An asparagine near the end of the target chain marked this site, sitting in a loop beside a set of strands with both greasy and polar side chains. The target was a bacterial IclR-ED domain-containing protein, possibly just one domain of it, and the binder was a nanobody. Nothing was measured: the structures were predicted, and every effect on binding came from a model's assessment of the interface.

Target sequence: MKLSYIEDLIDDHGQITLGYMSPVGCVAIANDESNSLAMLKQRPGESLQQLLERLDCAIASAVEDGEYLDEINPH

Starting nanobody: EVQLVESGGGLVQAGGSLGLSCSASGLILIIFEMGWYRQAPGKQREFVARINIAFNIKYADTVKGRFTISRDNAKNTVYLQMNSLKPEDTAVYYCSSKGIGGREYWGQGTLVTVSS

Predicted structure:
Amino acid sequence: MKLSYIEDLIDDHGQITLGYMSPVGCVAIANDESNSLAMLKQRPGESLQQLLERLDCAIASAVEDGEYLDEINPH
Amino acid sequence: EVQLVESGGGLVQAGGSLGLSCSASGLILIIFEMGWYRQAPGKQREFVARINIAFNIKYADTVKGRFTISRDNAKNTVYLQMNSLKPEDTAVYYCSSKGIGGREYWGQGTLVTVSS
Repeated sequence: MKLSYIEDLIDDHGQITLGYMSPVGCVAIANDESNSLAMLKQRPGESLQQLLERLDCAIASAVEDGEYLDEINPH
Repeated sequence: EVQLVESGGGLVQAGGSLGLSCSASGLILIIFEMGWYRQAPGKQREFVARINIAFNIKYADTVKGRFTISRDNAKNTVYLQMNSLKPEDTAVYYCSSKGIGGREYWGQGTLVTVSS
């Protein structure tokens, strides 16, 4: 399993938050020093590995394309 | 839409203590970062303290050691405990939150007056 964007984020003093957050369920959240880059909710049947791989892709979209994915909060 | 509601403001004598709280209401379920800013009459709004979802905390130098920020993620609530208050702490205190991509939300403010 290769998590290149997560690795680069952490190397640049970013953070990953993985865990249960009521009432949403298991979430994966990524931030740099200033901003949240992605907020994902674990899907039914999704493993933690699959969730982390989706987070890596979501960080890539944030940093490469300026597209910030928030599956948790309504627009 | 997100609404932030501050409470706990009031009048206190110098050297005293006061606790502020801010609750998020509306459709937001998880807030990345919450914080406090303040604005004294005739001055620009200034940063006081912030805390993110991972409990990373930062304070303005002028309040370090006197103010303590904390949060309750389950309630989407941020607290500011203010000790050893000085007249220069007199200001309207604003709750802020920061979401995905840097989107910001602000409360209407609560007045704190510290008398000498």

Numbering ran sequentially along each chain, without an antibody scheme, and all mutations were in the binder. At the start, its CDR1 met that asparagine, target Asn73, its CDR2 reached target Gln15 and Met21, and its CDR3 lay along target Ser36 to Met39. Each trial was compared with the best design so far, the working design.

Trial 1 changed Ile100 to Asn in CDR3, where the isoleucine lay against target Ser36 to Met39, Tyr68 and Asp70. The mutation was predicted to be neutral and was not kept. The asparagine gave up target Leu37 and Ala38 but hydrogen-bonded to Ser36 and the backbone of Tyr68 and Leu69, so polar gains may have offset greasy losses.

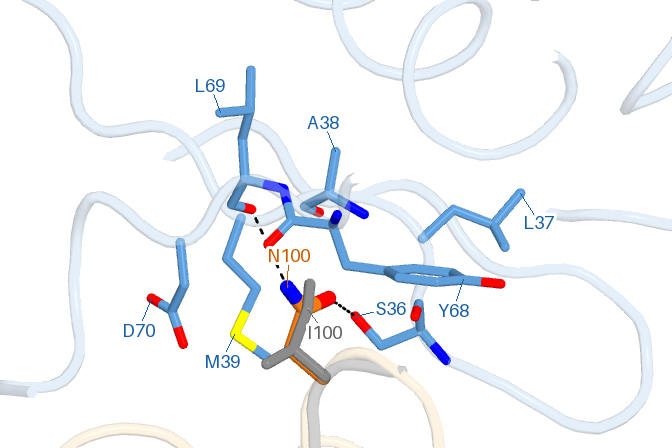
Ile100 to Asn near target Ser36, Tyr68 and Leu69, with the old side chain gray, the new one orange and target residues blue. In every panel, a dashed line is a polar contact in that particular model; only those that persist from model to model count as bonds in the text.

Trial 2 changed Leu29 to Gly and Phe32 to Leu in CDR1. Leu29 touched target Val24 and bonded through its backbone to Asn73, while Phe32 covered target Asn31, Asn35 and Ser36. Predicted affinity decreased. The model found no reliable placement, perhaps because both side chains had shrunk.

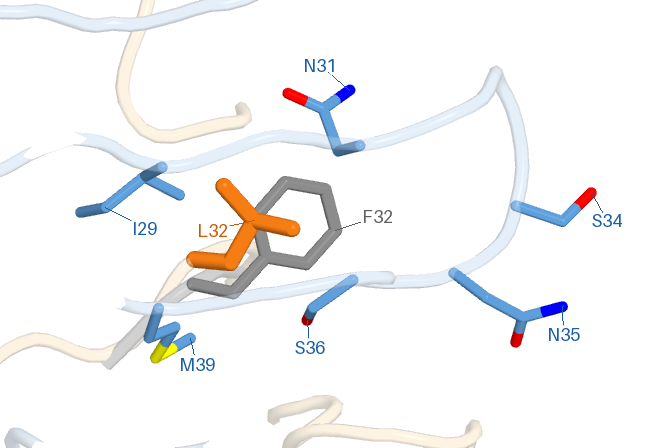
Phe32 to Leu near target Asn31, Asn35 and Ser36.

Trial 3 changed Leu29 to Phe and Ile30 to Pro. Both old residues made backbone hydrogen bonds to target Asn73, and Ile30 touched target Met21, Val24, Met39 and Ile72. This was a poorer predicted binder, with an uncertain pose. Proline has no backbone NH to donate, which may have mattered, though the phenylalanine could also have been responsible.

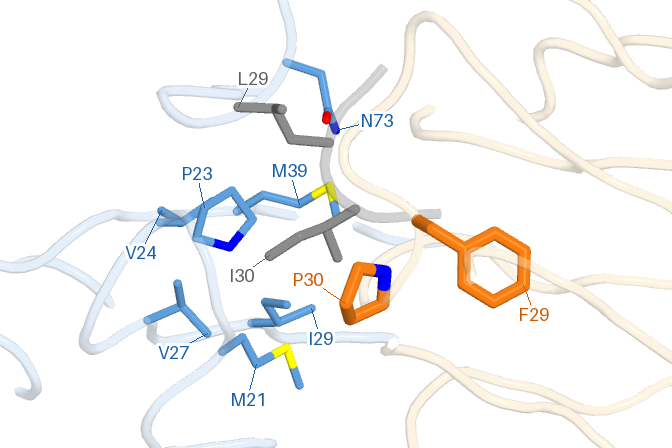
Ile30 to Pro and Leu29 to Phe, overlaid on the earlier pose near target Val24 and Asn73.

Trial 4 changed Ile30 to Leu, Gly99 to Phe, Ile100 to Val and Gly101 to Val. The isoleucines held the contacts just described, Gly99 grazed target Ser36, and Gly101 shared a backbone hydrogen bond with it. The set was predicted to stabilize the complex greatly and became the working design.

Leu30 kept target Met21, Ile72 and Asn73, and Val100 kept Ala38, Met39, Tyr68 and Asp70. Phe99 now rested on target Asn73, while Val101 retained the backbone bond and added Asn35 and Tyr68. Binder Phe32 gained target Ile29 and Met39. Replacing glycines plausibly filled space and stiffened CDR3, but no single mutation could be credited.

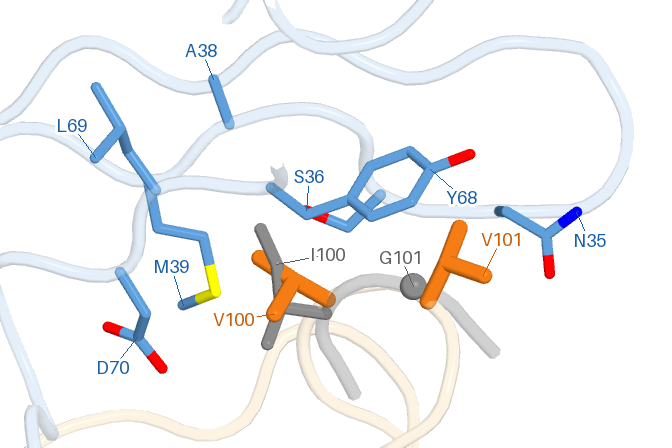
Ile100 to Val and Gly101 to Val near target Asn35, Ser36 and Tyr68.

Trial 5 changed Leu30 to Arg, Asn52 to Asp, Asn56 to Asp and Val100 to Ile. Leu30 and Val100 sat as just described, while in CDR2 Asn52 brushed target Gln15 and Asn56 hydrogen-bonded to it. Predicted affinity decreased sharply, and no dependable pose emerged. A charge beside target Met21 and Ile72 was one plausible cost among several.

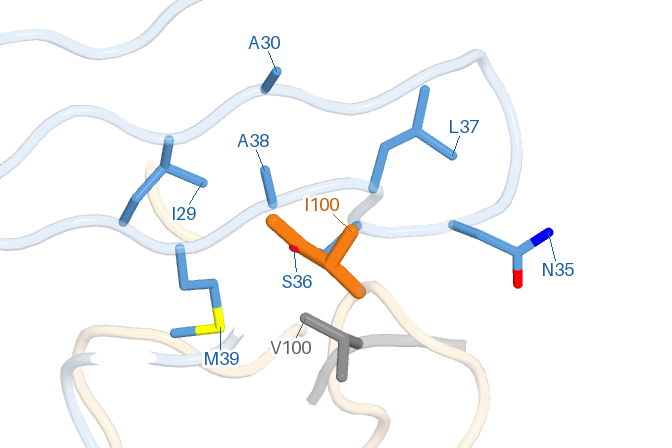
Val100 to Ile, overlaid on the earlier pose near target Ala38 and Met39.

Trial 6 changed Ile53 to Val, at a CDR2 position touching target Met21 and Ile29. It was predicted to be strongly deleterious. The model could not place the binder with confidence, and the contacts did not explain so large an effect from one carbon.

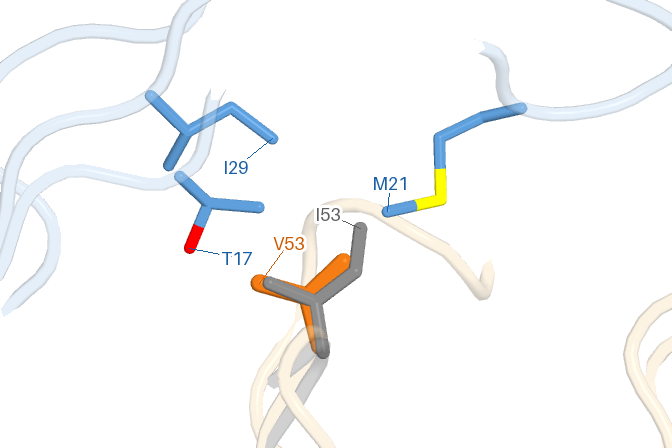
Ile53 to Val, overlaid on the earlier pose near target Met21 and Ile29.

Trial 7 changed Asn56 to Pro and Arg103 to Glu. Asn56 bonded to target Gln15, while Arg103, in CDR3, formed a salt bridge with target Asp70 and bonded to the backbone of Asn73 and His75. The pair was predicted to destabilize the complex severely, leaving its geometry unsettled. Glutamate would probably repel target Asp70, and proline could not replace the asparagine's bond.

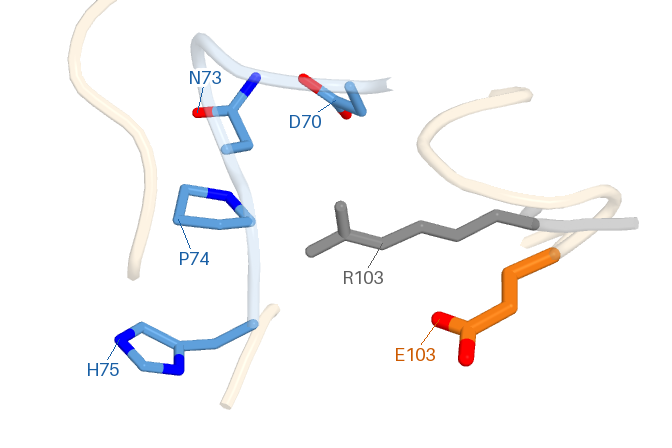
Arg103 to Glu, overlaid on the earlier pose near target Asp70 and His75.

Trial 8 changed Phe32 to Glu, Phe99 to Gly, Val100 to Phe and Arg103 to Glu. These positions had touched, respectively, target Ile29 and Met39, Asn73, Ala38 and Tyr68, and Asp70. The variant was a much poorer predicted binder. Phe100 reached additional target residues, but Glu32 lost Ile29 and Met39, Glu103 made no lasting contact, and the backbone bond to target Ser36 moved from binder Val101 to Gly99. Losing both greasy cover and the salt bridge likely outweighed any gain.

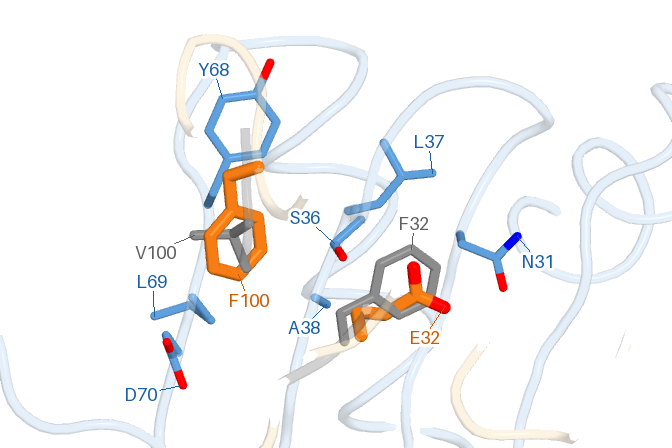
Val100 to Phe and Phe32 to Glu near target Asn31, Ser36 and Tyr68.

Trial 9 changed Leu29 to Phe, Phe32 to Tyr, Ile53 to Phe and Arg103 to Lys. Leu29 touched target Val24, Phe32 and Ile53 shared target Ile29, and Arg103 paired with target Asp70. Predicted affinity decreased steeply, with no trustworthy pose. Larger rings may have crowded the interface, and lysine offers fewer hydrogen bonds than arginine.

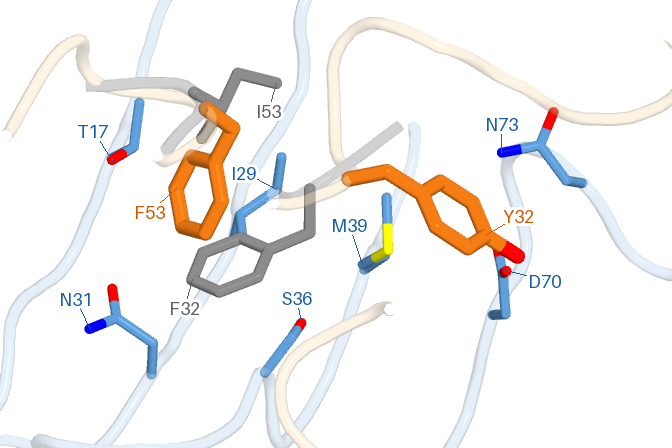
Ile53 to Phe and Phe32 to Tyr, overlaid on the earlier pose near target Ile29 and Met39.

Trial 10 changed Leu29 to Arg and Ile53 to Val, where the old residues touched target Val24 and Asn73, and Met21 and Ile29, respectively. The pair was predicted to be beneficial and was carried forward. Val53 kept its partners, while Arg29 retained the backbone bond and met target Ile72, though close to the similarly charged target Lys41. Since Val53 alone had fared badly, the arginine apparently made the difference in this pairing, for reasons the contacts left unclear.

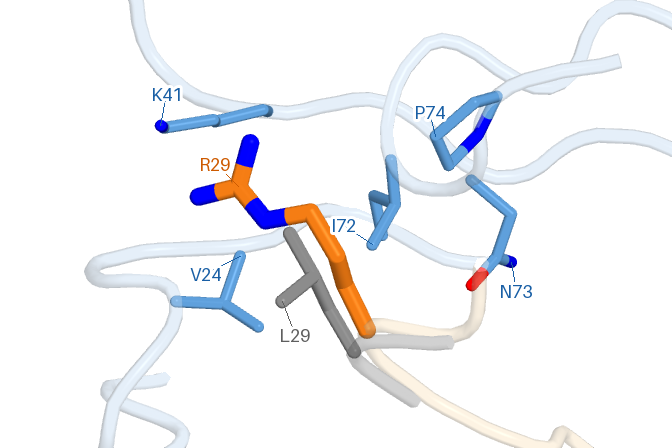
Leu29 to Arg near target Lys41, Ile72 and Asn73.

Trial 11 changed Ile28 to Asn, Leu30 to Gly, Phe99 to Pro and Val100 to Ile. Ile28 skimmed target Asn73, Phe99 leaned on it, Leu30 touched target Met21 and Ile72, and Val100 touched Ala38 and Met39. This was predicted to be highly deleterious, and the placement was unreliable. Removing the leucine and the ring probably stripped away useful surface.

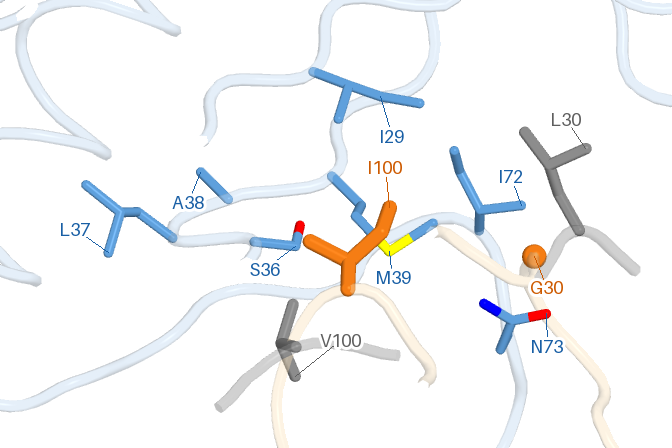
Val100 to Ile and Leu30 to Gly, overlaid on the earlier pose near target Met39 and Ile72.

Trial 12 changed Leu27 to Gly in CDR1, where the leucine rested against target Pro74. Predicted affinity was about unchanged, and the working design stayed. Glycine hardly reached the proline, suggesting that this contact contributed little.

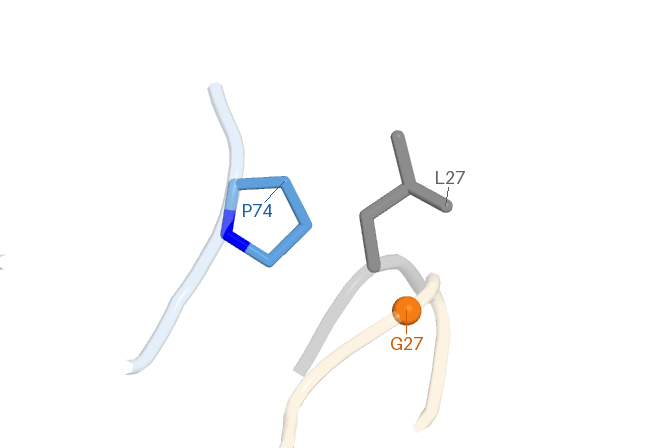
Leu27 to Gly beside target Pro74.

Trial 13 changed Phe32 to Asn and Val100 to Asn. Phe32 covered target Ile29, Asn31, Ser36 and Met39, and Val100 met Ala38, Met39, Tyr68 and Asp70. The pair was predicted to destabilize the complex markedly. Asn32 kept only target Ser36 and Asn100 only Tyr68, while binder Val101 lost its backbone bond. Asn100 had been tolerated in the starting design, so losing the ring was the likelier cause, although the surroundings had since changed.

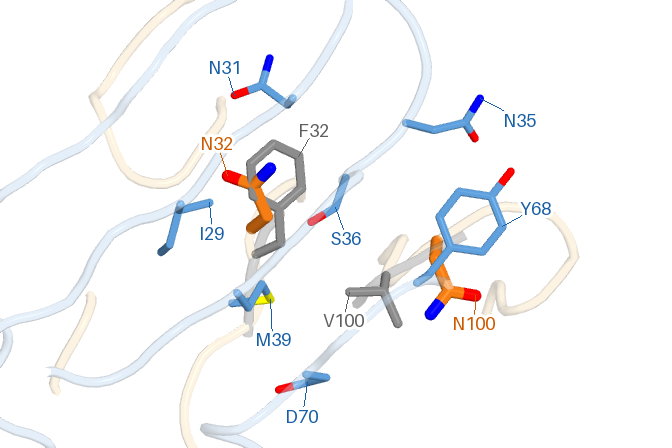
Phe32 to Asn and Val100 to Asn near target Ser36, Met39 and Tyr68.

Trial 14 changed Leu30 to Gln and Phe32 to Leu, residues that together covered target Met21, Ile29, Met39 and Ile72. The result was a far poorer predicted binder that the model could not position reliably. A polar amide and a smaller side chain presumably suited this greasy patch less well.

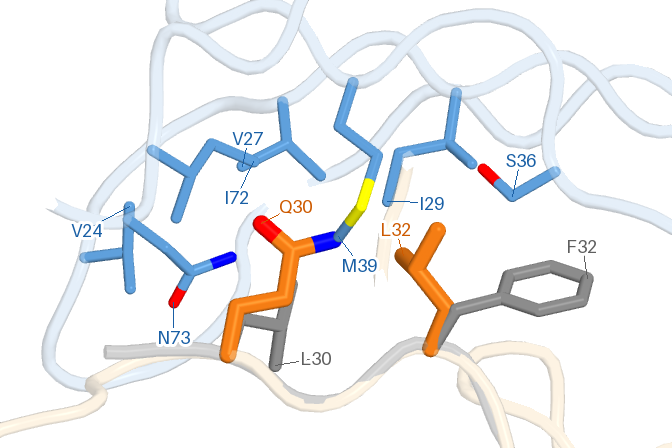
Leu30 to Gln and Phe32 to Leu, overlaid on the earlier pose near target Ile29, Met39 and Ile72.

Trial 15 changed Arg29 to Gln, where the arginine touched target Ile72, bonded to Asn73 and lay near Lys41. It was predicted to be neutral and was not adopted. Glutamine kept the Ile72 contact and the backbone bond, so the positive charge seemed dispensable.

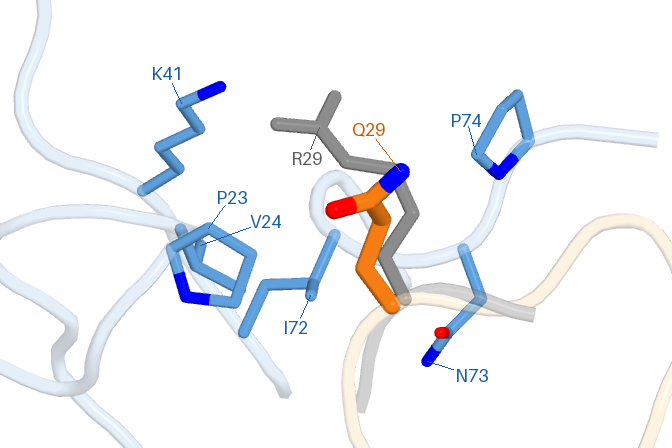
Arg29 to Gln near target Lys41, Ile72 and Asn73.

Trial 16 changed that same Arg29 to Gly, along with Val101 to Asn. The valine touched target Asn35 and Tyr68 and bonded to Ser36. Predicted affinity decreased. Both backbone bonds survived, but position 29 lost target Ile72, position 101 lost Asn35, and binder Val100 slipped off target Ala38 and Met39. Looser packing was the probable cost.

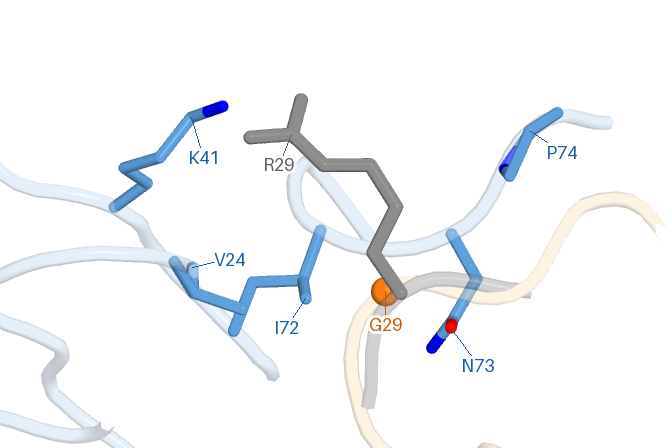
Arg29 to Gly near target Ile72 and Asn73.

Trial 17 changed Ile28 to Val, at a CDR1 position only lightly touching target Asn73. It was predicted to stabilize the complex and entered the working design. Val28 merely grazed target Asn73 and Pro74, but binder Arg29 no longer sat near target Lys41. A small loop adjustment may have helped, though removing that charge in trial 15 had brought no gain.

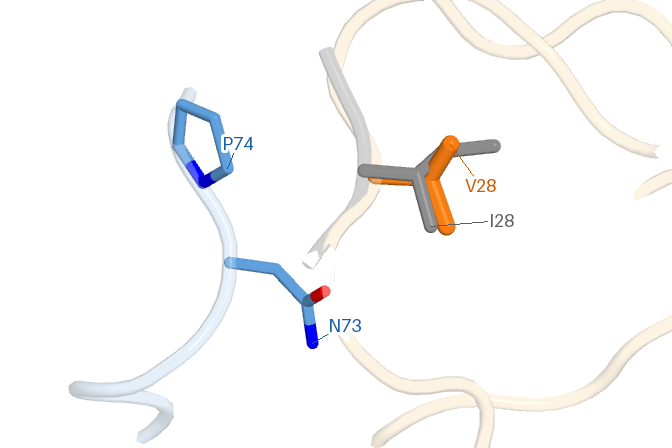
Ile28 to Val beside target Asn73 and Pro74.

Trial 18 changed Lys98 to Ile and Phe99 to Gln in CDR3. Lys98 had slight contact with target Ser34 and Asn35, and Phe99 lay against Asn73. The pair was predicted to be very deleterious, and the pose was doubtful. Either losing the ring or putting a greasy residue beside polar ones could have been responsible.

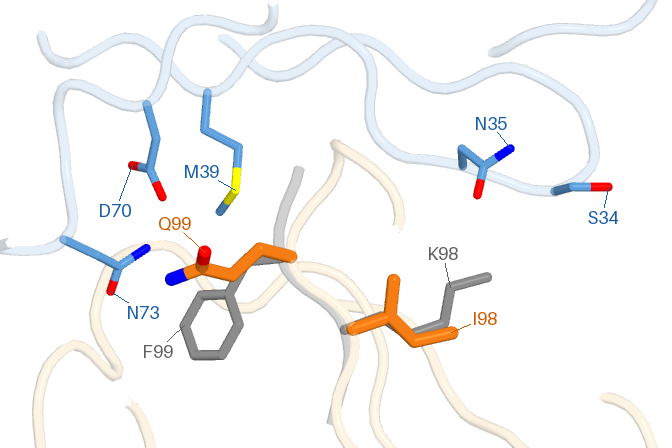
Phe99 to Gln and Lys98 to Ile, overlaid on the earlier pose near target Ser34, Asn35 and Asn73.

Trial 19 changed Arg29 to Gly, Leu30 to Ser, Val100 to Phe and Val101 to Gly. The CDR1 pair touched target Met21 and Ile72 to Pro74, and the valines spanned target Asn35, Ala38, Met39 and Tyr68. Predicted affinity decreased greatly, with no convincing placement. Both loops probably lost too much packing at once.

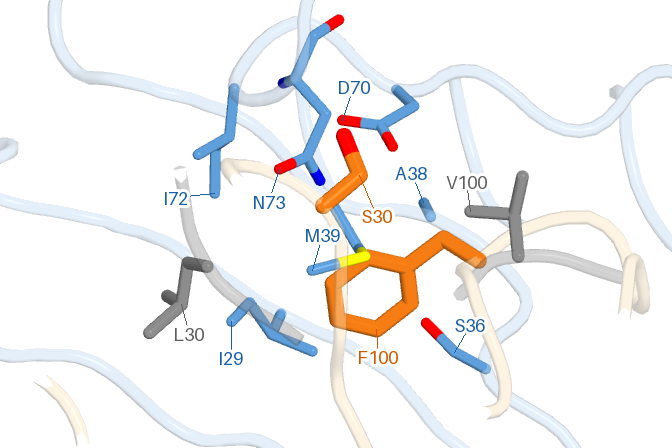
Val100 to Phe and Leu30 to Ser, overlaid on the earlier pose near target Met39 and Ile72.

The best design overall came from trial 17 and was a far better predicted binder than the start, with a confidently modelled interface. It carried Ile28 to Val, Leu29 to Arg, Ile30 to Leu, Ile53 to Val, Gly99 to Phe, Ile100 to Val and Gly101 to Val.

Final nanobody: EVQLVESGGGLVQAGGSLGLSCSASGLVRLIFEMGWYRQAPGKQREFVARINVAFNIKYADTVKGRFTISRDNAKNTVYLQMNSLKPEDTAVYYCSSKFVVGREYWGQGTLVTVSS

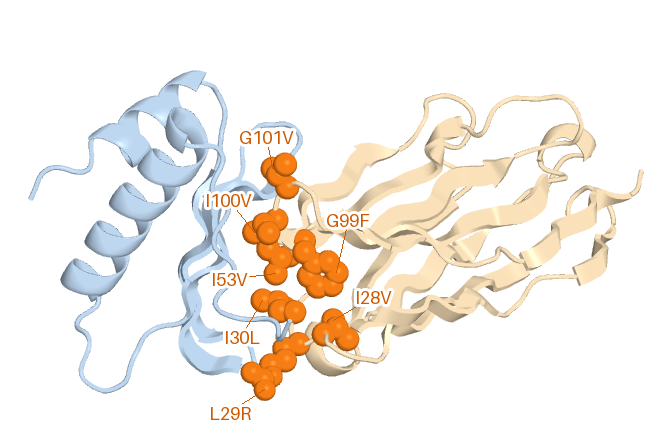
The final complex, with the target pale blue, the binder pale orange and side chains that differ from the start as orange spheres.

For this target, the predictions favored greasy side chains held in place by backbone hydrogen bonds, from binder positions 29 and 30 to target Asn73 and from position 101 to target Ser36. Binder Leu30, Phe32 and a branched residue at 53 covered the target's Met21, Ile29, Met39 and Ile72. In CDR3, they favored Phe99 against target Asn73, valines at 100 and 101 by Tyr68, and Arg103 opposite Asp70. Binder position 28 did better with valine, 29 accepted arginine or glutamine, and 27 needed little.

The predictions disfavored polar residues, glycine or proline at binder position 30, any tested replacement of Phe32, and an acid at 103, though these were always tried alongside other mutations. Even valine at 53 depended on its company, so each preference was best read as belonging to the design in which it appeared.